Scientist: The target is the ribonuclease VapC4 from Methanococcales: MYKIVPDTNFLIYVFKHKINFDYEIERALNTKFEIVILSPIKEELERLLKSRDLKGKEKLAVNLALAKIKNYKLVDYTANYADEAILNYAKENENVIVATNDKELKEKLMENNIPVMVVRQKKYFEIFGMV

The starting design is a 71-residue minibinder: MSAQDRRDYRAFIREAKQDIREAKARIPIVRRLYRNADGEGQRAYGEEHGNLVRTVVGSKEYIALTRGLLA

Computed backbone of the complex, before any changes:
């Protein structure tokens, strides 16, 4: 029923801190959902993995994210930027919850009455807005 | 995959295994404290027990995922 749309940094944070993504969404939402990966998000993860600056736990988190998102629904979405893709997808579709801790993106989503899921204390998710 | 990447991934697995061992050792203690506590203590130990179980389940999943990267 609900579509959970994470941004890139949300995914990296989840896997870096060993958060059980599916479990914490179920706990926070308590209804049916599917995780939707927009193609610009997958592409950003792939680009990060090729970066010479990505090392250690961050590199592991990106690799874990890429491995895990193979189990999620991929939606091809054409946009110049990932934040633009997320915002536009959420405006065009029903029952979207965006998972992000980015303050600017969160403000734009709330202005458009799109619920926002945030990760707190390296441990759990909280939803802001009406679901 | 670089030799450093393999060392980092194995260290991540060791950390997750340690987290499981510590949580599994604490669980029976928390269950006993829960049984013997009053209402406020039971809420606190019940919450701790839930967190410990989540640690075990989540850490096992991360071990499996990370082993897949090493294969």
């Amino acid at each position: 029923m609900y579509k959970i749309v994470p941004d890139t940094n949300f995914l990296i944070y989840v896997f870096k801190h060993k958060i059980n993504f599916d479990y914490e969404i179920e706990r926070a939402l308590n209804t049916k959902f599917e995780i939707v990966i927009l193609s610009p998000i997958k592409e950003e993860l792939e680009r990060l993995l090729k970066s010479r600056d990505l090392k250690g736990k961050e590199k592991l988190a990106v690799n874990l994210a890429l491995a895990k998102i193979k189990n999620y629904k991929l939606v091809d979405y054409t946009a110049n930027y990932a934040d633009e893709a997320i915002l536009n997808y959420a405006k065009e579709n029903e029952n979207v919850i965006v998972a992000t801790n980015d303050k600017e993106l969160k403000e734009k989503l709330m202005e458009n009455n799109i619920p926002v899921m945030v990760v707190r204390q390296k441990k759990y998710f909280e939803i802001f807005g009406m679901v | 995959m670089s030799a450093q990447d393999r060392r980092d991934y194995r260290a991540f697995i060791r950390e997750a295994k340690q987290d499981i061992r510590e949580a599994k050792a604490r669980i029976p203690i928390v269950r006993r404290l829960y049984r013997n506590a009053d209402g406020e203590g039971q809420r606190a130990y019940g919450e701790e027990h839930g967190n410990l179980v989540r640690t075990v389940v989540g850490s096992k999943e991360y071990i499996a995922l990370t082993r897949g990267l090493l294969a």

How does it sit?

Colleague: All structures and binding effects here are computed, not measured. On binder helix 1, Asp5 pairs with target Lys59, while Tyr9, Phe12 and Ala16 cover target Leu60, Leu64 and Lys18. On helix 2, Tyr62 and Leu69 also meet target Leu64, and Arg54 and Glu61 form salt bridges with target Glu24 and Lys68. Each candidate is compared with the parent, the best design so far.

Scientist: Would Tyr9Phe make the complex more or less stable?

Colleague: About equally stable, by prediction. Removing the hydroxyl costs a hydrogen bond to target Asn63, but the ring rests against that residue and target Leu60, so the bond seems dispensable. Tyr9 stays.

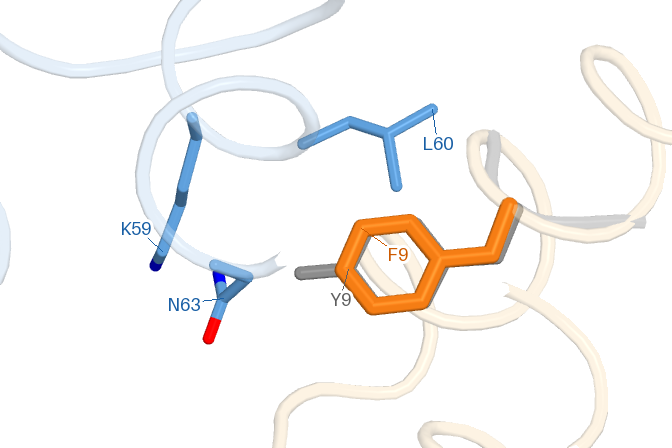
Tyr9Phe, with the old side chain gray, the new one orange, and target Lys59, Leu60 and Asn63 blue. Each close-up shows one of several predicted models, with close polar atoms joined by dashes; only those that persist from model to model count as bonds in the text.

Scientist: Does Glu61Gly enhance binding?

Colleague: No, predicted binding is essentially unaltered. Glycine gives up the salt bridge to target Lys68, which apparently contributes little. The parent stands.

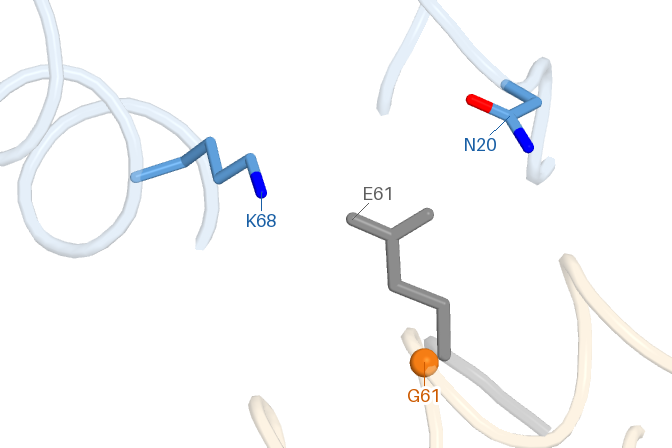
Glu61Gly with target Asn20 and Lys68.

Scientist: Is binding worse or better with Glu15Thr?

Colleague: Neither, as modelled. Glu15, on helix 1, only grazes target Lys18 and Lys57, and threonine makes no lasting contact. Binder Phe12 also leaves target Leu64, without evident cost. Glu15 stays.

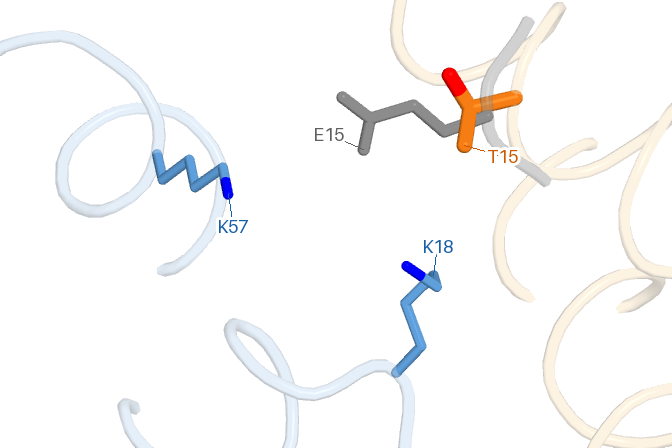
Glu15Thr with target Lys18 and Lys57.

Scientist: What would Ala16Gly/Glu40Ala do to the complex's stability?

Colleague: It is predicted to be more stable, and this becomes the parent. Position 16 eases off target Lys18, while position 40, on helix 2, has no regular partner either way. Binder Asn51, Arg54 and Val57 gain packing against target Lys123, Glu24 and Asn20, respectively. Helix 2 may settle more snugly, but neither change can be credited alone.

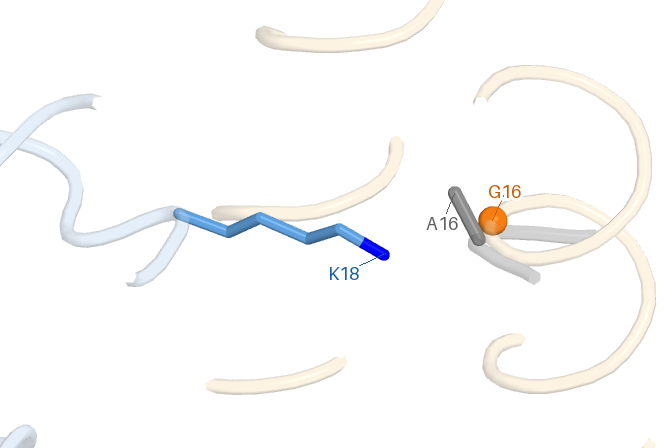
Ala16Gly with target Lys18.

Scientist: Is binding enhanced by Asn51Asp/Thr55Gln?

Colleague: No, it is computed to be much the same. On helix 2, Asp51 adds a salt bridge to target Lys123, and position 55 stays unengaged. The cost of stripping water from the charges may offset their attraction. Neither change is kept.

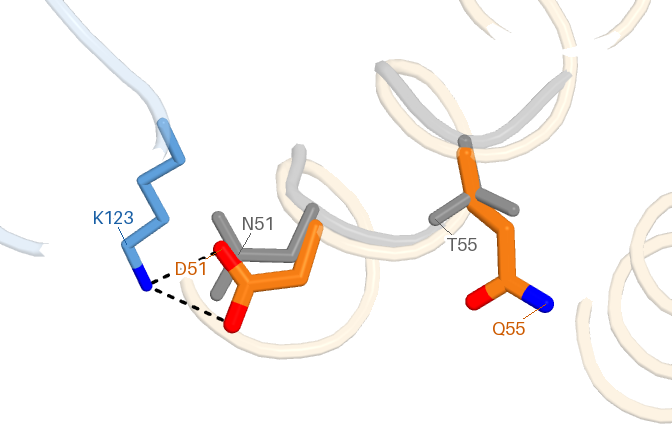
Asn51Asp/Thr55Gln with target Lys123.

Scientist: Is Gly16Tyr/Leu69Ser worse or better?

Colleague: Predicted binding is worse, so the parent stays. Tyr16 leans on target Lys18, but small, polar Ser69 hardly reaches target Asn63 and Leu64, which leucine covers. Binder Phe12 shifts toward target Gly56 and Lys57, and binder Asn51 loses target Lys123. Lost nonpolar contact at 69 or added bulk at 16 could be responsible.

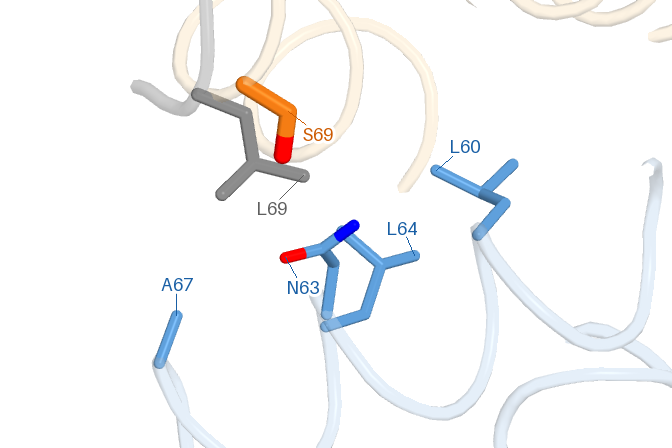
Leu69Ser with target Leu60, Asn63, Leu64 and Ala67.

Scientist: With Asp19Glu, would the complex be more or less stable?

Colleague: About as stable, in the prediction. Either acid on helix 1 pairs with target Lys18, so the extra length seems to offer nothing. Asp19 stays.

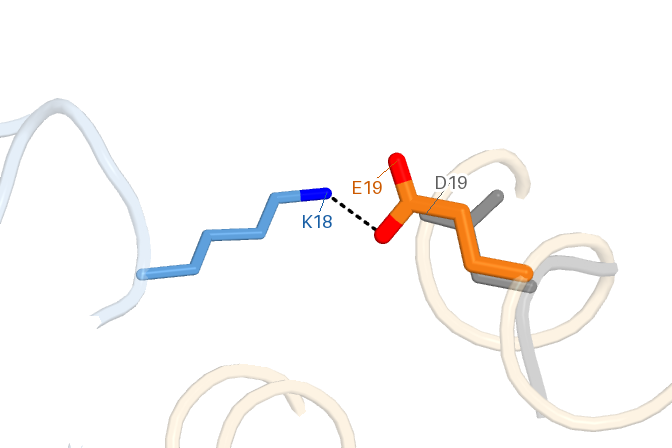
Asp19Glu with target Lys18.

Scientist: Does Phe12Asp enhance binding?

Colleague: Yes, predicted binding is greatly enhanced, making this the parent. The ring's packing against target Lys18, Leu60 and Leu64 gives way to a salt bridge with target Lys57, and binder Leu65 gains target Phe15. Binder Tyr9, Asp19 and Glu61 lose polar links to target Asn63, Lys18 and Asn20, respectively. The gain could reflect a charge suited to the nearby lysines, relief from bulk, or both.

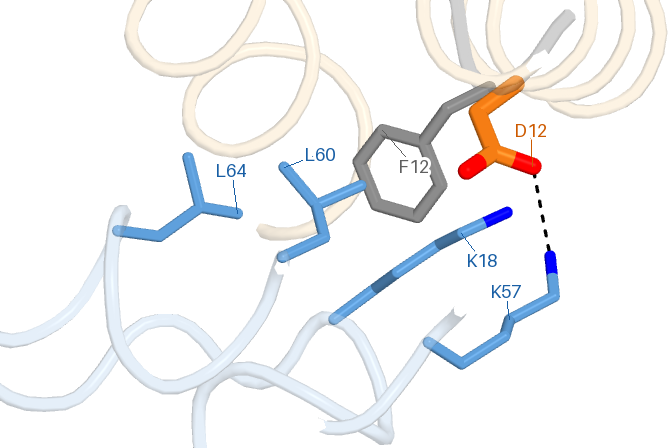
Phe12Asp with target Lys18, Lys57, Leu60 and Leu64.

Scientist: Is binding worse or better with Asp12Ala/Thr66Ile?

Colleague: Better, as modelled, and both carry forward. Ala12 surrenders the bridge to target Lys57 and just brushes target Leu60. On helix 2, Ile66 nestles against target Leu60 and Leu64, which threonine only skims, a sensible match of nonpolar surfaces. Binder Tyr9 regains its hydrogen bond, Asp19 regains its salt bridge, and Glu15 settles against target Lys18. The two changes' contributions cannot be separated.

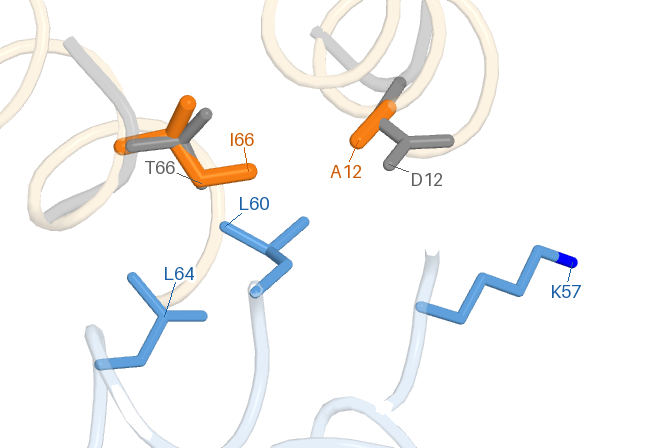
Asp12Ala/Thr66Ile with target Lys57, Leu60 and Leu64.

Scientist: If Leu69Trp went in, would the complex be more or less stable?

Colleague: Less stable, by prediction, so Leu69 stays. Tryptophan keeps contact with target Asn63 but loses target Leu64. Leucine's shape apparently fits this patch better than a broad ring does.

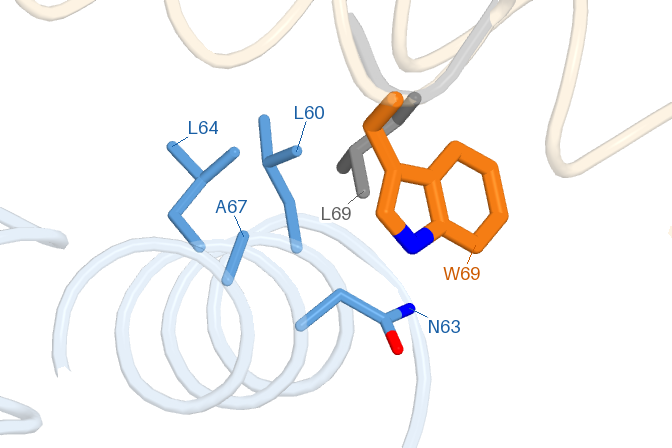
Leu69Trp with target Leu60, Asn63, Leu64 and Ala67.

Scientist: Is binding enhanced in the Asp19Met/Gly58Arg candidate?

Colleague: No, predicted binding is sharply diminished, and the parent stands. Met19 lies against target Lys18 but cannot form aspartate's salt bridge. Arg58, on helix 2, only grazes target Lys18 and Asn20, as glycine already does. Binder Arg54 loses its bridge to target Glu24, and binder Glu15 and Asn51 lose packing. The missing acid, or a large positive group beside that target loop, could explain it.

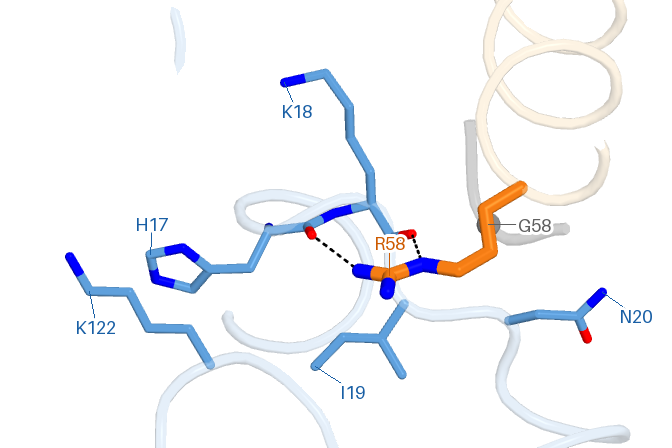
Gly58Arg with target His17, Lys18, Ile19, Asn20 and Lys122.

Scientist: Worse or better with Tyr9Gln/Ala12Leu?

Colleague: Worse in computed binding, so neither is kept. Gln9 still rests on target Leu60 but lacks the hydrogen bond to target Asn63, and Leu12 gains no real packing for its size. Binder Glu15 loses its bridges to target Lys18 and Lys57, which may matter more, since Tyr9Phe sheds that hydrogen bond harmlessly.

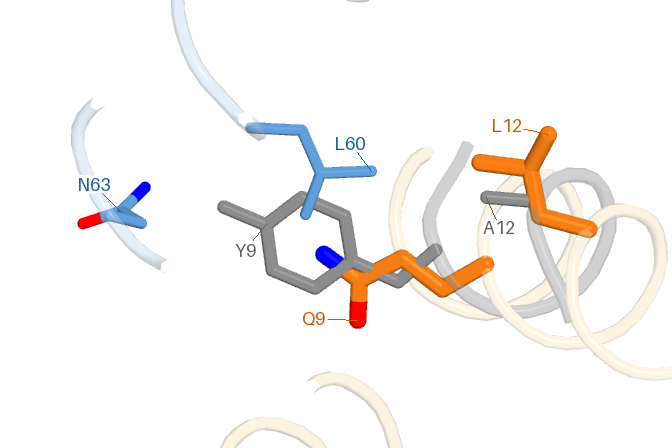
Tyr9Gln/Ala12Leu with target Leu60 and Asn63.

Scientist: Would Asn51Asp alone make the complex more or less stable?

Colleague: Its expected stability is about equal. The salt bridge to target Lys123 again joins the existing packing without evident benefit, so Asn51 stays.

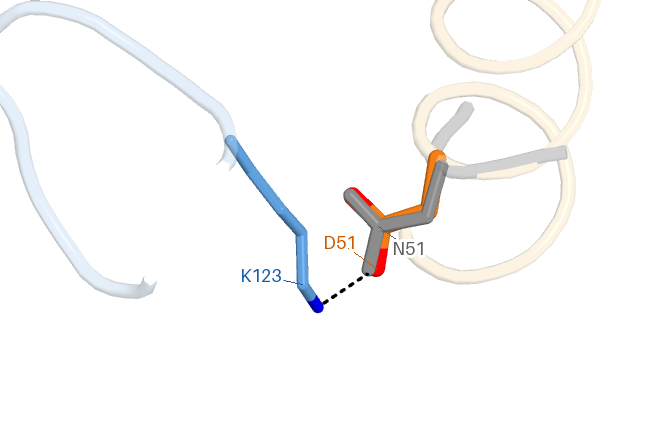
Asn51Asp with target Lys123.

Scientist: Does Asp5Gln/Asn51Asp enhance binding?

Colleague: No, modelled binding is essentially unaltered, and the parent remains. Asp51 pairs with target Lys123, while Gln5 gives up the bridge to target Lys59 and merely brushes it. Since Asn51Asp alone is neutral, the bridge from position 5 looks dispensable.

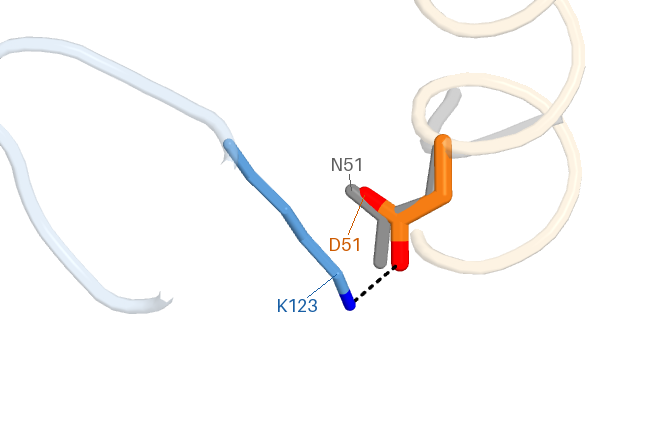
Asn51Asp, from Asp5Gln/Asn51Asp, with target Lys123.

Scientist: Is binding worse or better with Ala12Met/Glu61Ile?

Colleague: Far worse, by prediction, and both are dropped. Met12 presses on target Leu60, and Ile61 trades the bridge to target Lys68 for contact with target Asn20. Binder Glu15 loses target Lys18, and binder Val57 loses target Asn20. Because Glu61Gly is tolerated in the starting design, awkward bulk at either site seems likelier than the missing charge.

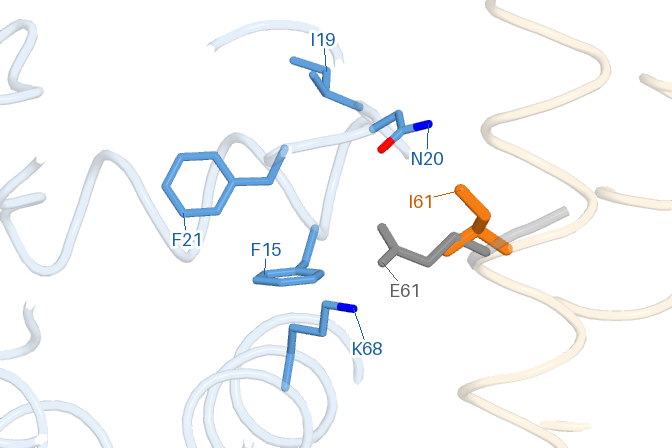
Glu61Ile with target Phe15, Ile19, Asn20, Phe21 and Lys68.

Scientist: How would Asp5Lys/Gly58Asp affect the complex's stability?

Colleague: It is predicted to be much less stable, so the parent holds. Lys5 cannot pair with target Lys59, and Asp58 brings a negative charge close to target Glu24. Binder Arg54 loses target Lys123, and binder Val57 loses target Asn20 and Tyr23. Repulsion may displace helix 2, though neither change is isolated.

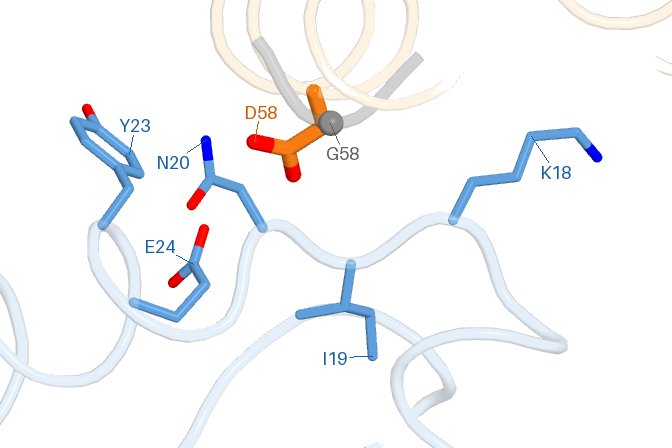
Gly58Asp with target Lys18, Ile19, Asn20, Tyr23 and Glu24.

Scientist: Is binding enhanced by Ala12Thr?

Colleague: No, computed binding is diminished, and Ala12 stays. Both side chains only skim target Leu60, but with threonine, binder Tyr9 loses its hydrogen bond to target Asn63, and binder Glu15 loses its packing and bridge with target Lys18. Even a modest branched side chain here seems to unsettle its neighbours.

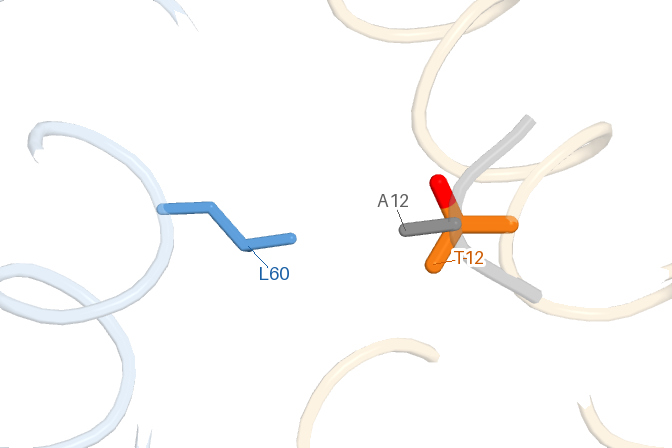
Ala12Thr with target Leu60.

Scientist: Which design is best overall?

Colleague: The one carrying Phe12Ala/Ala16Gly/Glu40Ala/Thr66Ile. It is predicted to bind far better than the start, with a confidently modelled interface: MSAQDRRDYRAAIREGKQDIREAKARIPIVRRLYRNADGAGQRAYGEEHGNLVRTVVGSKEYIALIRGLLA

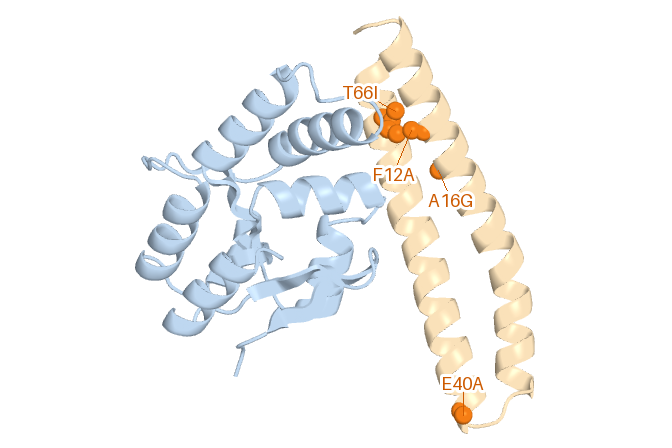
The final complex, with the target pale blue, the binder pale orange, and side chains that differ from the start as orange spheres.

Scientist: So what does this target want from a binder?

Colleague: The predictions favor well-fitted nonpolar packing flanked by acids. Binder Tyr9, Tyr62, Ile66 and Leu69 cover the patch around target Leu60 and Leu64, and binder Leu65 meets target Phe15. Binder Glu15 and Asp19 pair with target Lys18, and the former also reaches target Lys57. Binder Asn51, Arg54 and Val57 extend the interface to target Lys123, Glu24, Asn20 and Tyr23.

They also favor alanine at binder position 12 and glycine at 16 and 58, although the evidence for the glycines comes only from paired changes. Either tyrosine or phenylalanine appears to serve at 9. They argue against bulk at 12, tryptophan at 69 and, less certainly, serine at 69, a charge at 58 or losing the acid at 19. Salt bridges from positions 5, 51 and 61 make little predicted difference, so judge a new contact together with what it does to its neighbours.